# Designing a minibinder against a HigA family antitoxin

The target is a HigA family addiction module antitoxin from Burkholderiales.

Target sequence: MTTEVVVPVPARRGGAARRPALPVASPAGGAVRPALPPAGVPLRRPVHPGRFLNRMFLVPLGISQSEAARCLGVSRRRLHEVVQGRRAITPDTAIRCALHFGADAAFWLALQSAWDSFQAWERMKADGVTAPLPRGLDGRARAGLPRGDGMTRAALPPALAPVPAR

Starting binder: GKDAKKELKTLKLQAKNIISFFEETAKDKPKGVDKKEFEKVKKEVQKGFDKIEKSGEVSPEEVKKVKELFQKLLTDILKLLL

Predicted starting complex, target first:
Amino acid sequence: MTTEVVVPVPARRGGAARRPALPVASPAGGAVRPALPPAGVPLRRPVHPGRFLNRMFLVPLGISQSEAARCLGVSRRRLHEVVQGRRAITPDTAIRCALHFGADAAFWLALQSAWDSFQAWERMKADGVTAPLPRGLDGRARAGLPRGDGMTRAALPPALAPVPAR
Amino acid sequence: GKDAKKELKTLKLQAKNIISFFEETAKDKPKGVDKKEFEKVKKEVQKGFDKIEKSGEVSPEEVKKVKELFQKLLTDILKLLL
């Protein structure tokens, strides 16, 4: 992201206007500052778990892609997509990696989650959906709040951001 | 057995590769990576392999300990990558 500061501004931002993760708004037309991701989303592009699997486990151990596909219960083509970073490591695949290669399933799932979160944040930045809505002190439901988030209230646990329906 | 020795050789190669990856990647990090913790685990891993190789026998208990240390290396990899 750039170091510039912007906040949208007019209510007329139909849709995916910019949303900074930090203090609200600069005036419209001011410098744009890239939003920082929320905690738990990587700041830098993480390595895809499938590429990590290939480079650190399959290749050094001399495991062919055909054998790896059999171990992971996927087709050879799907395995190729995984090791090229084009296909996700699913929970089933993560467990099979733990059974066959020794790294815990949690390791693979953490890498996949980091990758997915980074990709989602990159899309949100491109769509301008990175700032909290402006709020008064009321905490009350305000018209126009995004569906699913609702207000900032105690009524819903903040741990369940609506985005991660994955 | 022979299977345990092959497993241990495989694990040693994996640990070497993971250690090299950490050291290369950490060179250009702006973040506070806990290199001191990593070096501690690295030394414990090396000692674990040395102990097994010196004894000449591969006990299941020693293999289990080395596997646990390998998981600690992977935890350090997660901290580095995330």

All structures and binding effects described here come from computation, and none has been measured.

## Helix 3 and the binder's tail

Problem: What follows from editing Q to H at position 71, in the binder's helix 3?

Solution: The candidate ranks worse than the baseline, the best design so far. Q71 hydrogen-bonds to the backbone of target G102 and D104 and packs against D104, whereas H71 only rests against A103. The ring probably cannot place its polar atoms where this target loop needs them.

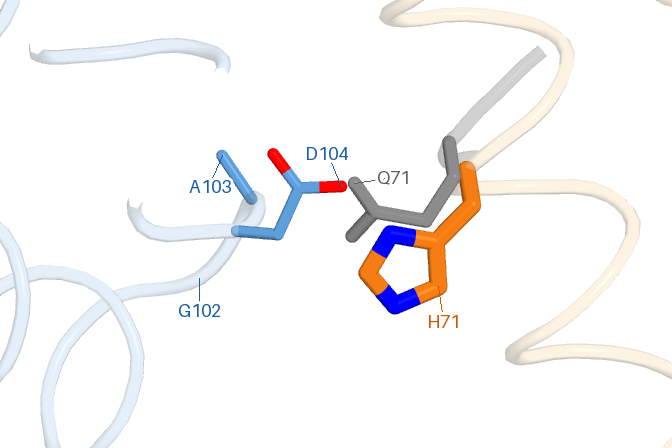
Q to H at binder position 71 near target G102, A103 and D104, with the old side chain gray, the new one orange and target residues blue. In every panel, a dashed line is a polar contact in that particular model; the text goes by what most predictions agree on, which may be fewer bonds.

Problem: How does L to K at position 81, late in helix 3, affect the design?

Solution: Predicted affinity falls sharply. L81 lies against target F52 and L111, but with lysine the binder has no reliable modelled placement. A charge is likely costly against these nonpolar side chains.

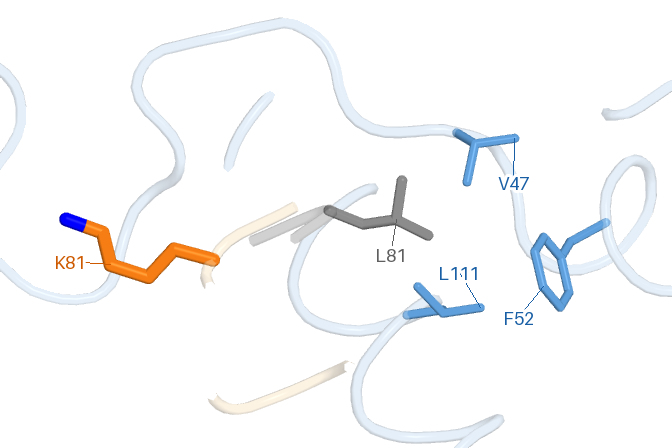
L to K at position 81, overlaid on the earlier pose, with target V47, F52 and L111.

Problem: One helical turn earlier, what does I to D at position 77 do?

Solution: This candidate ranks far worse. I77 sits against target F52 and F107, while D77 keeps no stable contact. Binder Q71 also trades its bond to G102 for one to A103, and binder F21 reaches V47. A short, charged aspartate seems a poor partner for aromatic rings.

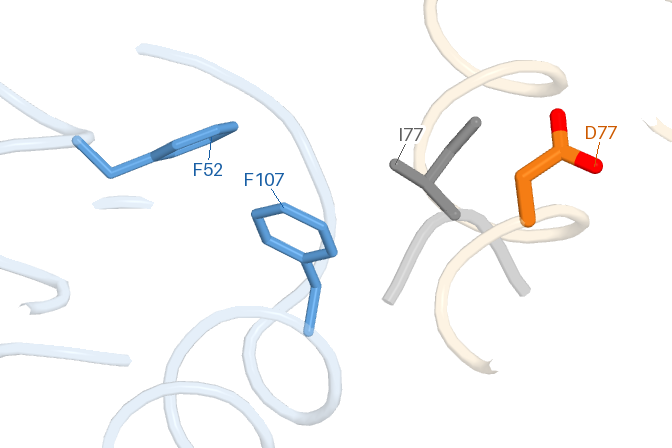
I to D at position 77, with target F52 and F107.

Problem: What happens with L to N at position 82, the binder's last residue?

Solution: The binder is predicted to bind more weakly. L82 packs against target A114, whereas N82 merely grazes P42, L43 and A114. Binder F21 gains R55, but binder I18, I77 and L81 lose F52, F107 and L111 respectively. That wider loosening may matter more than the local change.

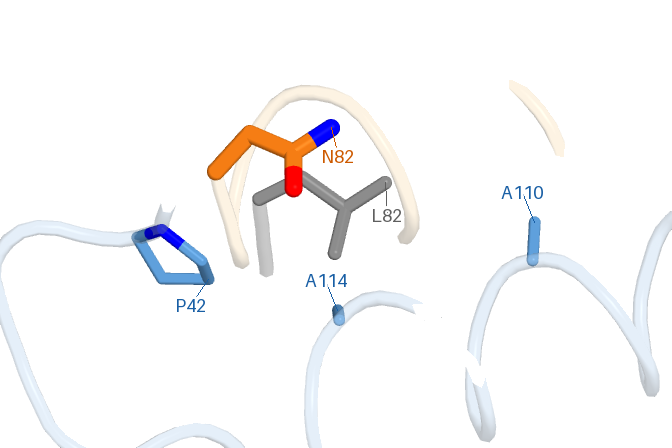
L to N at position 82, with target P42, A110 and A114.

## The loop after helix 1

Problem: What comes of K to Y at position 31, in a binder loop?

Solution: The candidate ranks worse. K31 has no lasting target contact, while Y31 lies against target R45, P46 and V47 and hydrogen-bonds to R51. However, the binder shifts. Its F21, F22 and P30 gain contacts, but F21 and I77 leave target F52, and Q71 loses its bond to G102. The new contacts apparently do not repay those losses.

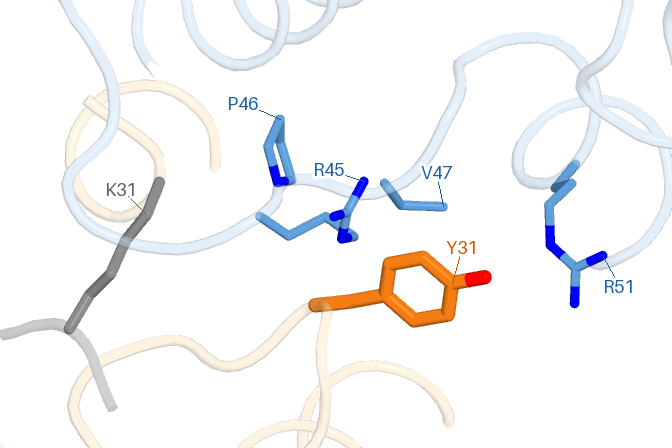
K to Y at position 31, with the old binder overlaid on the new pose, near target R45, P46, V47 and R51.

## The contact faces of helices 1 and 3

Problem: How does the design respond to L to W at position 78, in helix 3?

Solution: It is predicted to bind much more weakly. L78 nestles among target F107, A110 and L111, and the tryptophan candidate yields no dependable pose. Both residues are hydrophobic, so the likely difficulty is the bulk of the indole ring.

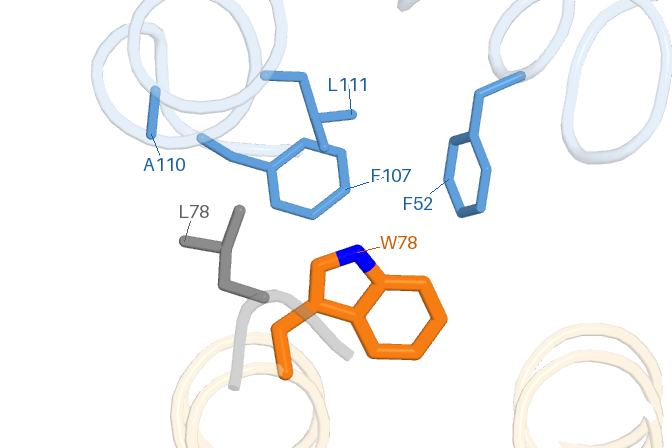
L to W at position 78, overlaid on the earlier pose, with target F52, F107, A110 and L111.

Problem: In helix 1, what is the effect of Q to L at position 14?

Solution: Predicted affinity rises, and this candidate becomes the baseline. Q14 packs against target F57 and L61 and hydrogen-bonds to the backbone of F101. L14 keeps the packing without the bond. Leucine plausibly suits these nonpolar neighbours better than an amide, which must shed water to sit there.

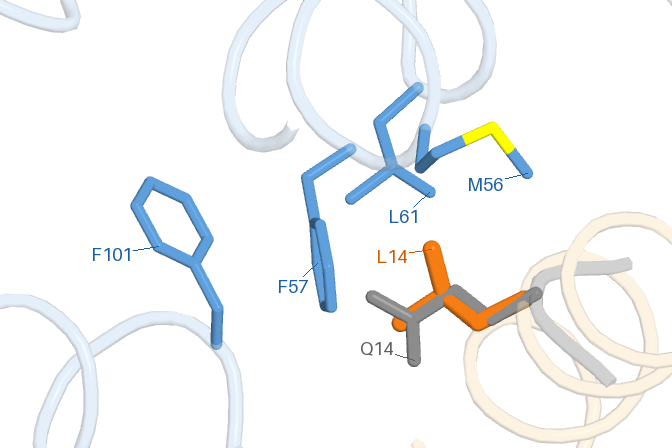
Q to L at position 14, with target M56, F57, L61 and F101.

Problem: With L14 in place, what does T to L at position 25, later in helix 1, do?

Solution: The edit ranks worse. Neither threonine nor leucine touches the target consistently, and binder I77 loses contact with target F107. The contacts offer no clear explanation for this distant effect.

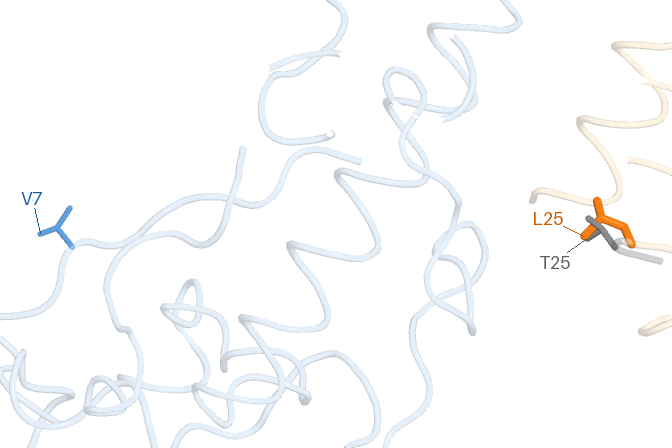
T to L at position 25, with target V7.

Problem: Back in helix 3, how does Q to Y at position 71 fare?

Solution: Predicted affinity falls. Like histidine, tyrosine lies against target A103 and gives up glutamine's backbone bonds to G102 and D104. Both results suggest that packing a ring here cannot replace a well-placed amide.

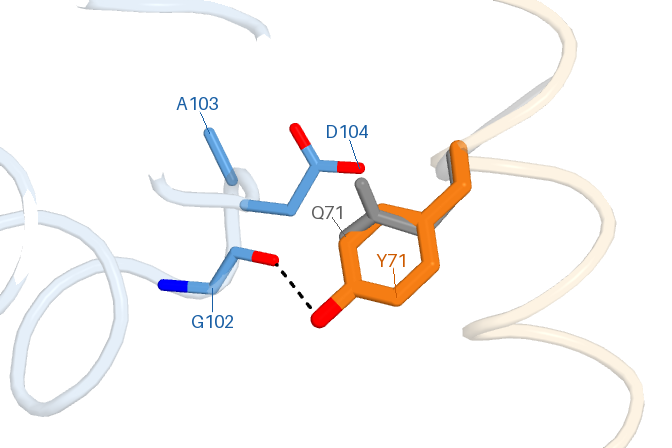
Q to Y at position 71, with target G102, A103 and D104.

Problem: What does I to F at position 18, in the middle of helix 1, bring?

Solution: The ranking is essentially unchanged, so I18 stays. F18 keeps isoleucine's contacts with target F52 and M56 and adds F57, while binder F70 loses F57. Binder K29 also no longer sits near the like-charged target R44. One ring may simply be replacing another at F57.

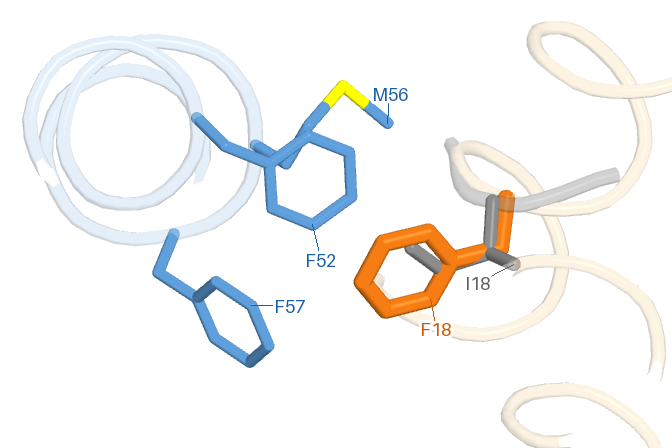
I to F at position 18, with target F52, M56 and F57.

## The tail and the target loop around G102

Problem: At the binder's tip, what follows from L to Q at position 82?

Solution: Predicted affinity holds about level, and the edit is not kept. In this baseline L82 only brushes target A110 and A114, and Q82 brushes L43 and A114. Binder L81 loses L111. Polarity alone therefore seems not to explain the asparagine result, which came with broader packing losses.

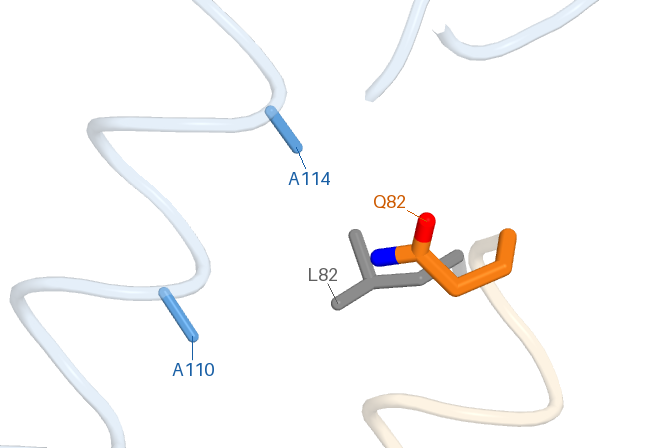
L to Q at position 82, with target A110 and A114.

Problem: What is the result of Q to N at position 71?

Solution: The candidate is predicted to bind more tightly and becomes the baseline, carrying L14 and N71. Asparagine retains the bonds to the backbone of target G102 and D104 and the packing against D104, and adds a bond to the D104 side chain. Binder F70 now also rests on G102 and A103. The shorter amide probably lets helix 3 settle closer while keeping the bonds that both rings lose.

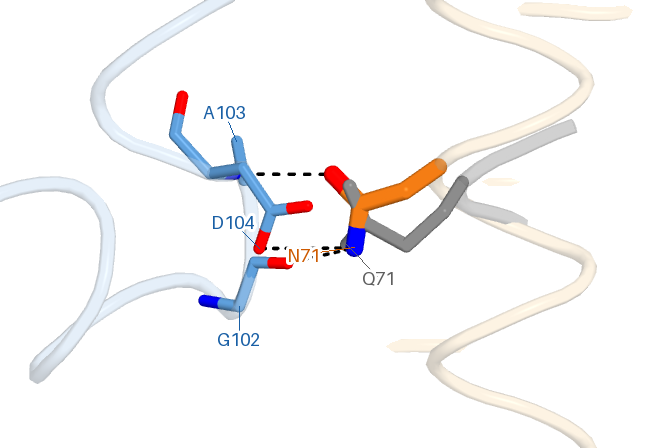
Q to N at position 71, with target G102, A103 and D104.

Problem: On this baseline, what does L to I at position 82 change?

Solution: The two designs rank about equally, and L82 remains. Either side chain packs against target A114, while contact with target F107 passes from binder I77 to L81. The tip appears indifferent to where the side chain branches.

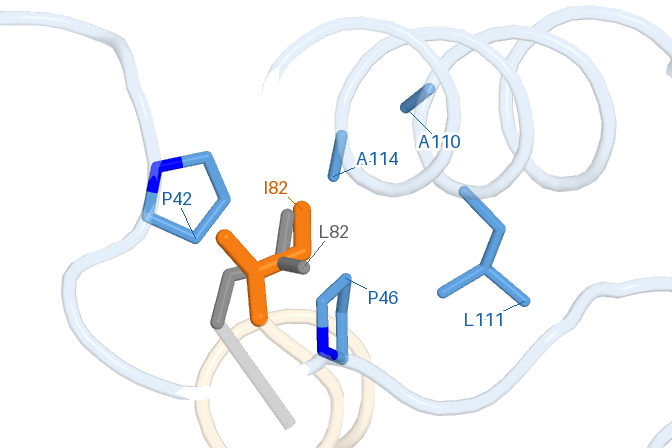
L to I at position 82, with target P42, P46, A110, L111 and A114.

## Along the two binding helices

Problem: With L14 and N71 present, how does L to K at position 81 fare?

Solution: Once again, the candidate ranks far worse. L81 here lies against target V47 and F52, whereas K81 holds no steady contact. Binder I77 loses F52 and F107, and L82 loses A114, although I18 gains F57. The charge seems to pry this end of helix 3 off the target.

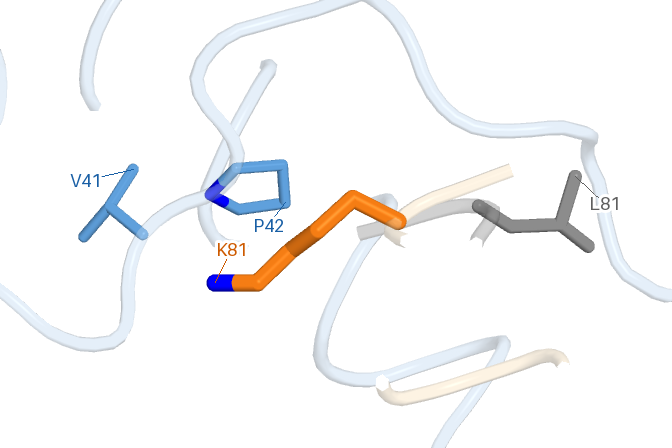
L to K at position 81, with the old binder overlaid on the new pose, near target V41 and P42.

Problem: In helix 1, what comes of L to Y at position 13?

Solution: The binder is predicted to bind more weakly. L13 touches target L61, and Y13 reaches both P60 and L61. However, binder N17 loses P60, and I18 loses F52 and M56. The larger ring may prop the helix away from the surface.

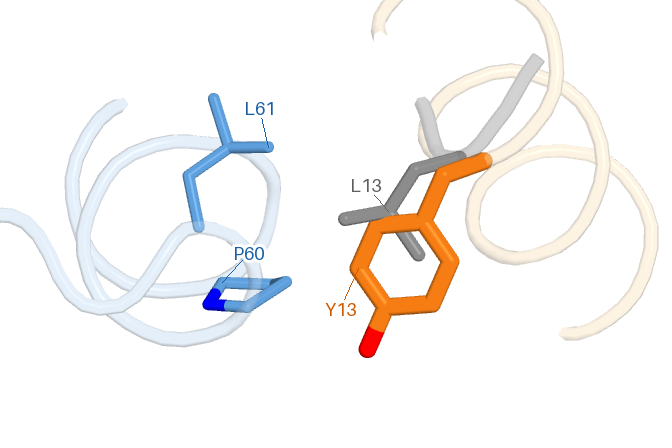
L to Y at position 13, with target P60 and L61.

Problem: What happens with L to S at position 74, midway along helix 3's contact face?

Solution: Predicted affinity falls steeply. L74 packs against target A103 and F107, but S74 keeps only F107, and the pose moves. Binder N17, I18 and F70 lose P60, F52 and G102 respectively, while F21 gains V47 and N71 bonds to the A103 backbone. Small, polar serine probably leaves a gap that unsettles both helices.

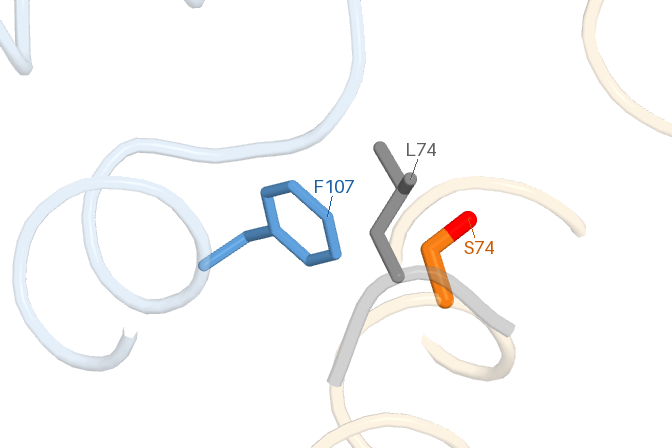
L to S at position 74, with the old binder overlaid on the new pose, near target F107.

## The whole interface

The best design carries Q to L at position 14 and Q to N at position 71. It ranks far better than the start, and its interface is predicted with confidence.

Final binder: GKDAKKELKTLKLLAKNIISFFEETAKDKPKGVDKKEFEKVKKEVQKGFDKIEKSGEVSPEEVKKVKELFNKLLTDILKLLL

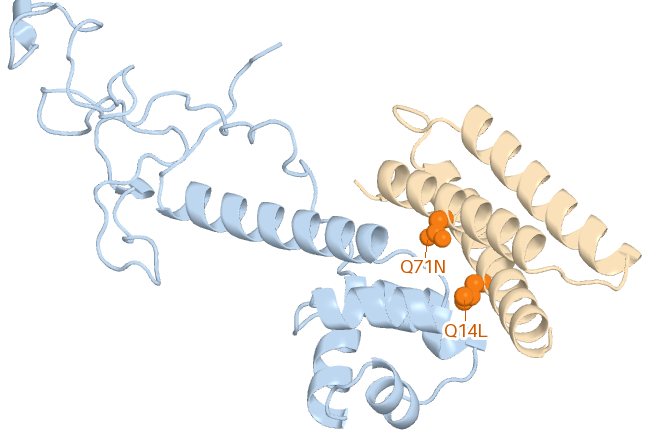
The final complex, with the target pale blue, the binder pale orange and the side chains that differ from the start as orange spheres.

The predictions favor a largely hydrophobic face with a polar anchor. On helix 3, binder L74, I77, L78 and L81 cover target V47, F52, A103, F107, A110 and L111, and moderately sized aliphatic side chains suit them. On helix 1, binder L13 and L14 meet target L61, with L14 also on F57, while I18 and F21 cover F52 and M56. Position 71 does best with asparagine's short amide, bonded to the target loop at G102 and D104. Position 18 tolerates phenylalanine, and position 82 accepts isoleucine or glutamine.

The predictions argue against charge at 77 or 81, serine at 74, and aromatic rings at 13, 71 or 78. Leucine at 25, tyrosine at 31 and asparagine at 82 also rank worse. An added contact is best judged by what the rest of the interface gives up for it.